Shaping a minibinder against a Helicobacter restriction endonuclease subunit

A phenylalanine, flanked by an arginine and a second phenylalanine, sits in a helix of our target, restriction endonuclease subunit S from Helicobacter. The sequence shown may be just one domain of that protein.

Target: RGGYVRLELTEIKDSNFTPEQERQYRYIELANIGGNGNISTPTQDLGKNLPTRARRMVKEGDLIISSIEGSLNSCALITKEFDSCLVSTGFYVLKAKDINSETLLVLFKSRFFQEYLKKFPSGTILSAISKEELQNILIPKIDSNTQESIARHLQKSFKLRAKSKELLRAAKQRVEEEIVGGNTKVILES

Starting binder, 63 residues: MSEKTREERKEEEMREIFLKFMPIFFALYARMIEQGYSDEEIDEPDDRLADRRERAFDEVLSQ

Predicted complex (target, then binder):
């Protein structure tokens, strides 16, 4: 009784955003969602060139979850790097009461939770999960200190991943410039 | 309120098992963060705890 609560959403985005035809947007697709909840580089294009489903704008702190798979494994946290991106209307964009987005991400990404969903006796793991099914998920009460520790860890991890990705991109560009410029010197050893 | 079916009782038992292991999972996760383990190192204990939980579920389902 006192050990768990229903997942209660404080925010869920149901309305579409209409991209301006000649304005650049970054678009996050399902294929951009990594296994650890990282987001690979989004597609950037003019609003008129985006898929018709690219109609949901996200903000830093939002949790995005694919509504299509029913597993809840295709989920990610919108960090500052991805603020104001668009996602497909096939994603729920949400925040929950009493559990921060980082802790909820850890739950949804865990093998522990995913195996529970697959073994539920009703056989109700669907190809698409409804908002009602999300709100019927029971989660344990987790003290605020533990949630804050998880949040700090994940935010630090995502910042380090973003920095590592940028450093790798810059290194690859530098090598490519040396090759195109006719230089034979290889930078990879430094 | 109708009498519980065998399936409803199994569902309740599985939920109780899930909720028993959830606090243990988060406590372990938080402790490993505080001890400086990497993301990769933290994933291994999650797998072991999930395996123990899965066996407990299988016992309930085989009843």
């Amino acid at each position: 009784r006192g050990g768990y609560v229903r997942l209660e959403l404080t925010e869920i985005k149901d309305s579409n955003f209409t991209p301006e035809q000649e304005r650049q947007y970054r678009y996050i697709e399902l294929a951009n969602i990594g296994g650890n909840g990282n987001i690979s580089t989004p597609t950037q294009d003019l609003g008129k060139n985006l898929p018709t489903r690219a109609r949901r704008m996200v903000k830093e702190g939002d949790l995005i979850i694919s509504s299509i798979e029913g597993s809840l494994n295709s989920c990610a946290l919108i960090t500052k790097e991805f603020d104001s991106c668009l996602v497909s209307t096939g994603f729920y964009v949400l925040k929950a009461k009493d559990i921060n987005s980082e802790t909820l991400l850890v739950l949804f990404k865990s093998r522990f939770f995913q195996e529970y969903l697959k073994k539920f006796p009703s056989g109700t793991i669907l190809s698409a999960i409804s908002k009602e099914e999300l709100q019927n998920i029971l989660i344990p009460k987790i003290d605020s200190n533990t949630q804050e520790s998880i949040a700090r860890h994940l935010q630090k991890s995502f910042k380090l991943r973003a920095k590592s990705k940028e450093l790798l991109r810059a290194a690859k560009q530098r090598v490519e410039e040396e090759i195109v410029g006719g230089n034979t010197k290889v930078i990879l050893e430094s | 309120m109708s009498e519980k079916t065998r399936e409803e009782r199994k569902e309740e038992e599985m939920r109780e098992i899930f909720l028993k292991f959830m606090p243990i999972f988060f406590a372990l996760y938080a402790r490993m963060i505080e001890q400086g383990y990497s993301d990769e190192e933290i994933d291994e204990p999650d797998d072991r705890l999930a395996d123990r939980r899965e066996r407990a579920f299988d016992e309930v389902l085989s009843q």

Every structure and binding verdict here comes from computation, with no experimental measurement behind it. Each variant makes one swap in the binder and is compared with the incumbent, the best design so far.

Q: What does D to V at position 46, in the binder's second helix, do?

A: The variant is predicted to bind far better and becomes the incumbent. The starting design cannot be placed reliably on the target, whereas this one can, with V46 grazing the target's F112. A hydrocarbon plausibly suits that aromatic ring better than a charged carboxylate does, though so light a touch hardly explains the whole gain.

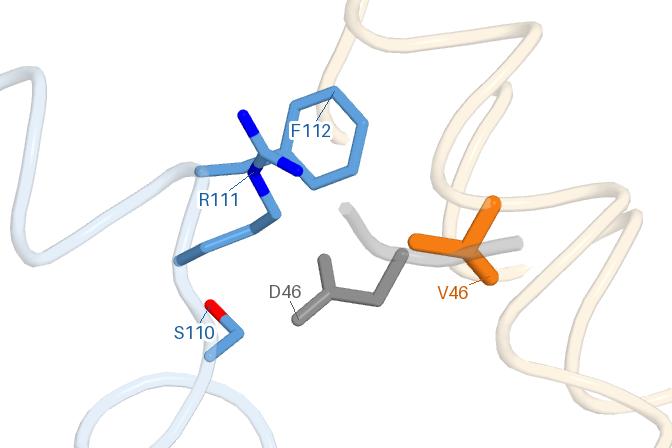
D to V at position 46 near target S110, R111 and F112, with the old side chain gray, the new one orange and target residues blue. These views use one predicted model apiece and draw its polar contacts as dashes; the text goes by what most predictions agree on, which may be fewer bonds.

Q: What about P to G at position 23, in the first helix?

A: This is a better predicted binder, and the swap is kept. P23 rests against the target's Y4, while G23 only brushes its P140. Binder L19 gains contact with target I139 but loses a backbone hydrogen bond to Y4, and binder F26 leaves P140. Removing a mid-helix proline may let the helix settle more comfortably; the contacts alone are inconclusive.

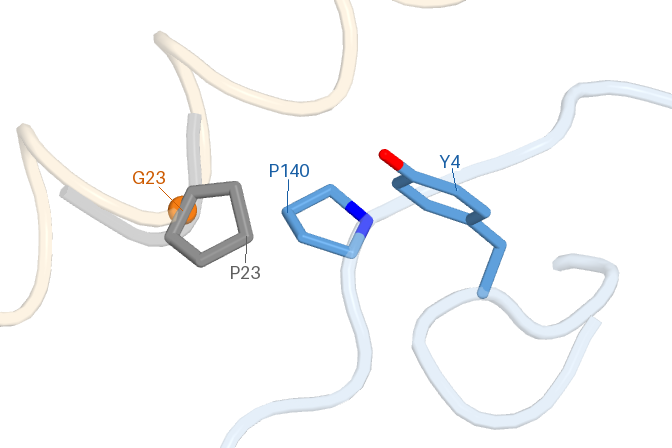
P to G at position 23, with target Y4 and P140.

Q: Further along that helix, how does E to L at position 34 fare?

A: It is predicted to bind far worse and is dropped. E34 lies against the target's S149 and hydrogen-bonds to it. Leucine cannot make that bond and scarcely reaches the serine. Binder E54 also moves away from the like-charged target E115, but any relief is apparently outweighed by losing a polar partner for S149.

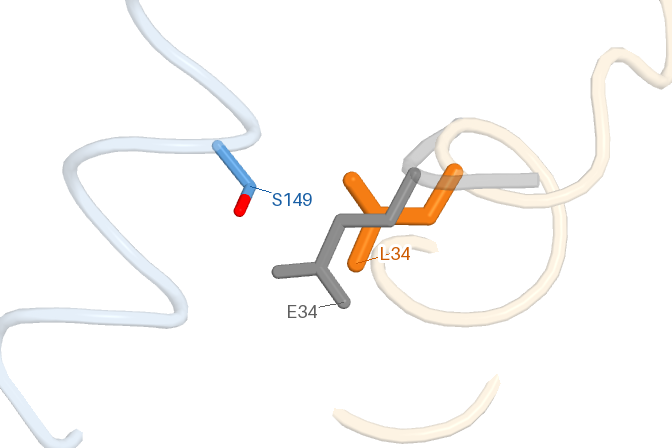
E to L at position 34, beside target S149.

Q: What follows from L to S at position 19, also in the first helix?

A: The result is a far poorer predicted binder, so leucine stays. L19 nestles against the target's Y4, L138 and I139. Serine keeps Y4 and L138 and hydrogen-bonds to the L138 backbone, but loses I139. Nearby, binder F18 shifts from target E115, K119 and F120 to F112 and F113. Leucine's greasy bulk probably helps hold this stretch in position.

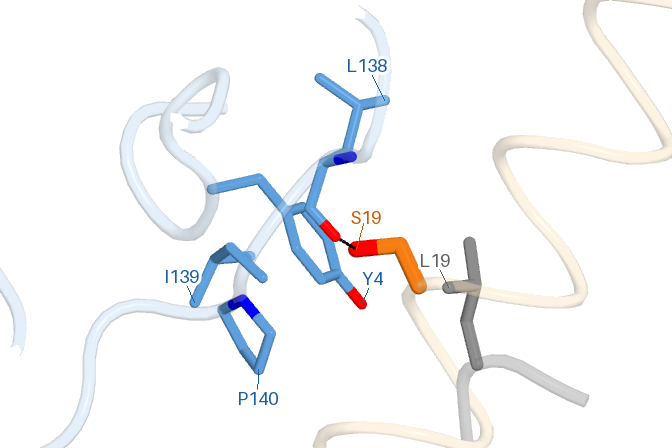
L to S at position 19, with target Y4, L138, I139 and P140.

Q: And F to L at position 26, in the same helix?

A: Predicted binding is better, making this the new incumbent. Leucine keeps the ring's contacts with target T103, V106, L107 and I142, giving up I150. Binder A30 now meets I150, M22 reaches target L107, and Y29 hydrogen-bonds to target H153, although the L19 contact with I139 and the I33 contact with S149 lapse. The smaller hydrophobic side chain seems to let its neighbours sit closer.

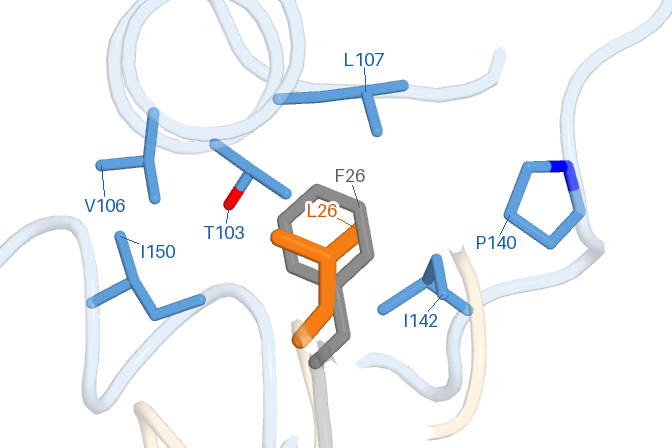
F to L at position 26, among target T103, V106, L107, P140, I142 and I150.

Q: What happens with E to A at position 11, early in the first helix?

A: Predicted binding is about the same, and the incumbent stands. Either side chain only skims the target's F120, suggesting that this position is peripheral.

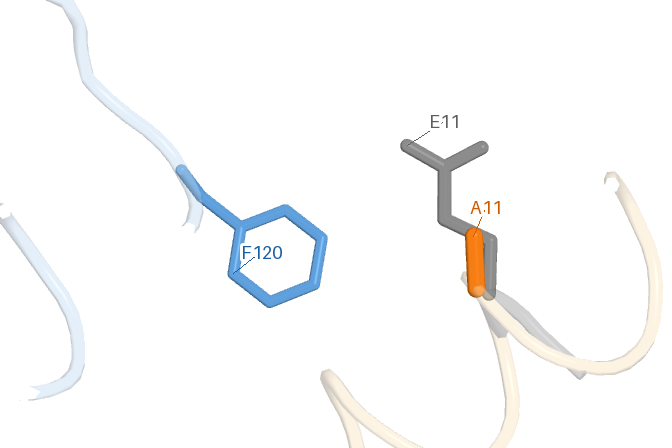
E to A at position 11, near target F120.

Q: How about A to G at position 30, a turn beyond the binder's L26?

A: The variant is predicted to bind about as well and is not adopted. Alanine's methyl group sits against target T146 and I150. Glycine makes only faint contact with these and S149, and binder L26 loses target V106. This packing appears dispensable.

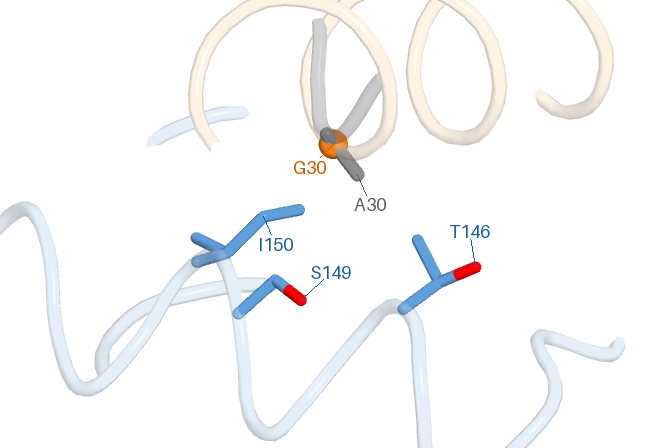
A to G at position 30, with target T146, S149 and I150.

Q: What comes of R to Q at position 15, in the first helix?

A: The prediction hardly moves, so arginine remains. Both residues lean on the target's F120, and glutamine adds a hydrogen bond to its Y116. Binder L19 regains target I139, and binder E34 forms a salt bridge with target R152. Extra contacts evidently need not bring a predicted gain.

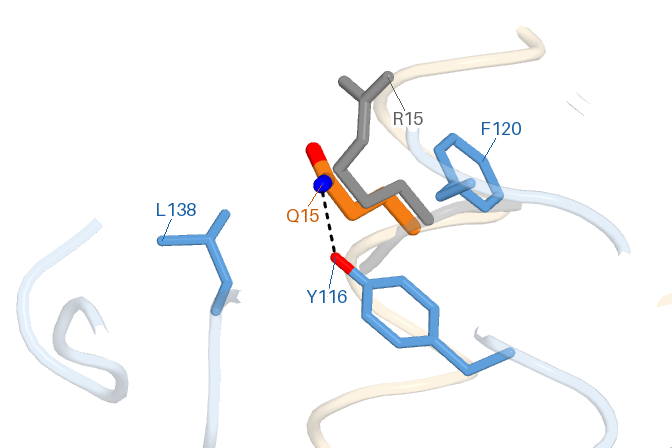
R to Q at position 15, with target Y116, F120 and L138.

Q: Back at the binder's E34, what does E to N at position 34 do?

A: It is an equally good predicted binder, or nearly so, and the incumbent is unchanged. Asparagine loses glutamate's packing against target S149 but preserves the hydrogen bond. Set beside the leucine variant, this suggests that hydrogen bonding matters here more than charge.

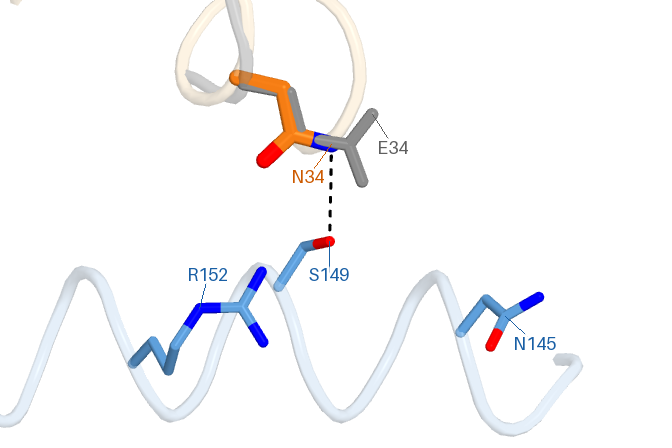
E to N at position 34, with target N145, S149 and R152.

Q: In the second helix, what about V to I at position 46?

A: Predicted binding stays level, and valine is retained. In the incumbent, V46 now sits against the target's F112, and isoleucine does likewise, while binder D39 loses its hydrogen bond to target H153. Either branched hydrocarbon seems adequate for the ring.

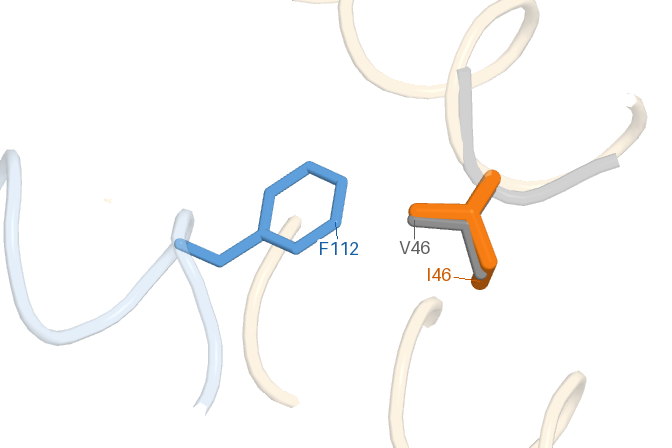
V to I at position 46, beside target F112.

Q: How does I to S at position 33, late in the first helix, turn out?

A: It is predicted to bind much as before and is set aside. I33 contacts target I150 and H153; serine keeps only H153. Possibly in compensation, binder Y29 reaches target L154 and binder A30 makes a backbone hydrogen bond with target S149.

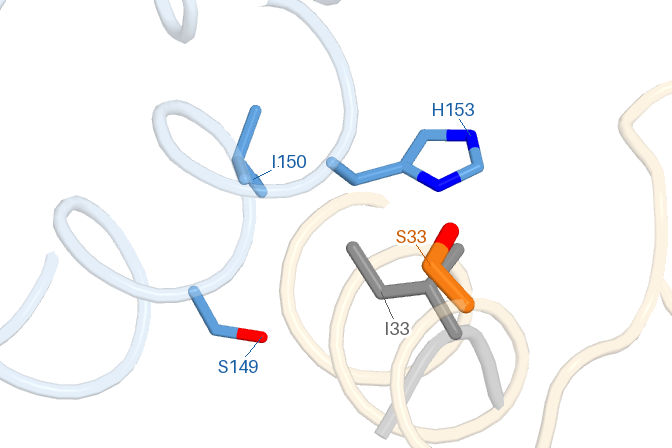
I to S at position 33, with target S149, I150 and H153.

Q: And K to L at position 20, next to the binder's L19?

A: There is no real change in predicted binding, so lysine stays. Both side chains merely brush the target's Y4, leaving the leucine little to bury itself against.

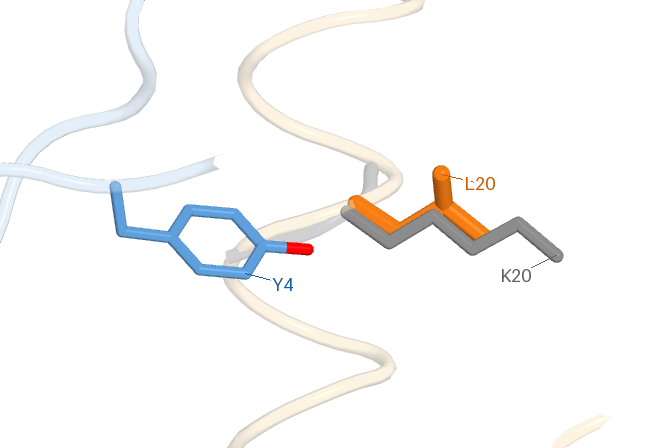
K to L at position 20, near target Y4.

Q: What is the effect of M to R at position 22, in the first helix?

A: This variant is predicted to bind far worse and is discarded. M22 lies among the target's L107, F112, F113, Y116 and P140. With arginine, the binder no longer has a trustworthy placement, so its contacts cannot be read. The likely cause is the cost of burying a charge in that hydrophobic patch.

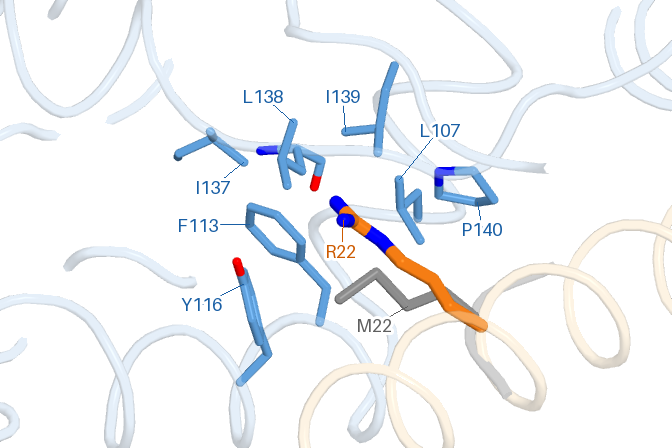
M to R at position 22, overlaid on the incumbent's pose, with target L107, F113, Y116, I137, L138, I139 and P140.

Q: What about Y to I at position 29, in the same helix?

A: As a predicted binder it roughly ties the incumbent, which stays. Y29 touches target V106, I150 and H153 and hydrogen-bonds to the histidine. Isoleucine just grazes I150, and binder A30 loses its contact there. The contacts do not explain why these losses cost so little.

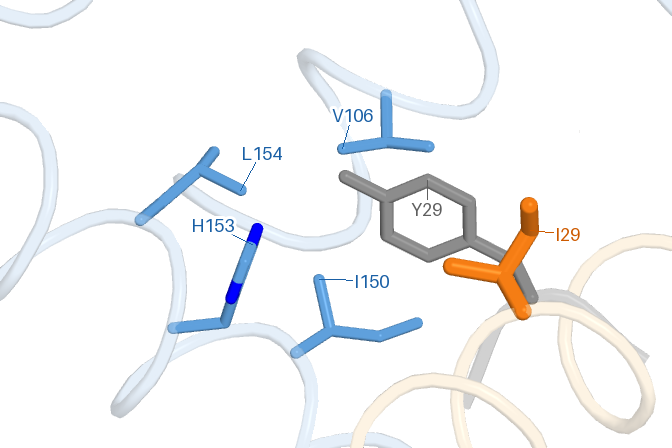
Y to I at position 29, with target V106, I150, H153 and L154.

Q: Returning to the binder's K20, what does K to V at position 20 do?

A: Predicted binding is essentially unchanged, and the swap is not kept. Valine, like lysine and leucine, only skims target Y4. A salt bridge appears between binder E34 and target R152, to no clear benefit.

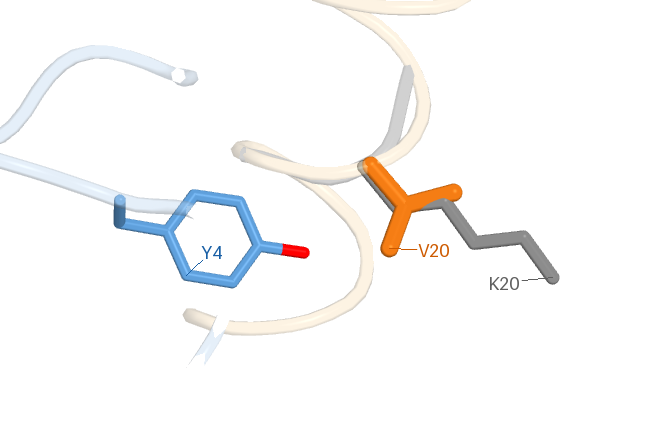
K to V at position 20, near target Y4.

The best design overall carries D to V at position 46, P to G at position 23 and F to L at position 26. It has a confidently modelled interface and is predicted to bind far better than the start.

Final binder: MSEKTREERKEEEMREIFLKFMGIFLALYARMIEQGYSDEEIDEPVDRLADRRERAFDEVLSQ

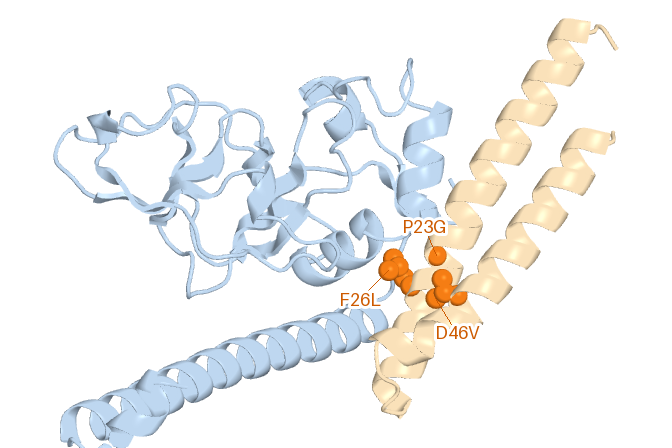
The final complex, target pale blue and binder pale orange, with side chains that differ from the start shown as orange spheres.

For this target, the predictions favor a hydrophobic core with a polar edge. On the binder's first helix, they favor methionine at 22 in the patch around target L107 and F113, leucine at 19 against Y4 and L138, and leucine over phenylalanine at 26. Position 34 appears to need a hydrogen-bonding side chain for target S149, with glutamate or asparagine serving.

On the second helix, valine or isoleucine at 46 suits the target's F112. Binder F21, F25, L49, A50 and R53 also surround that ring, F18 lies along target Y116 and F120, and D47 and R53 form salt bridges with target R111 and E115 respectively, though none of these binder residues is varied here. Binder positions 11, 15, 20, 29, 30 and 33 tolerate the individual swaps tried. The predictions argue against arginine at 22, serine at 19, leucine at 34, proline at 23 and aspartate at 46.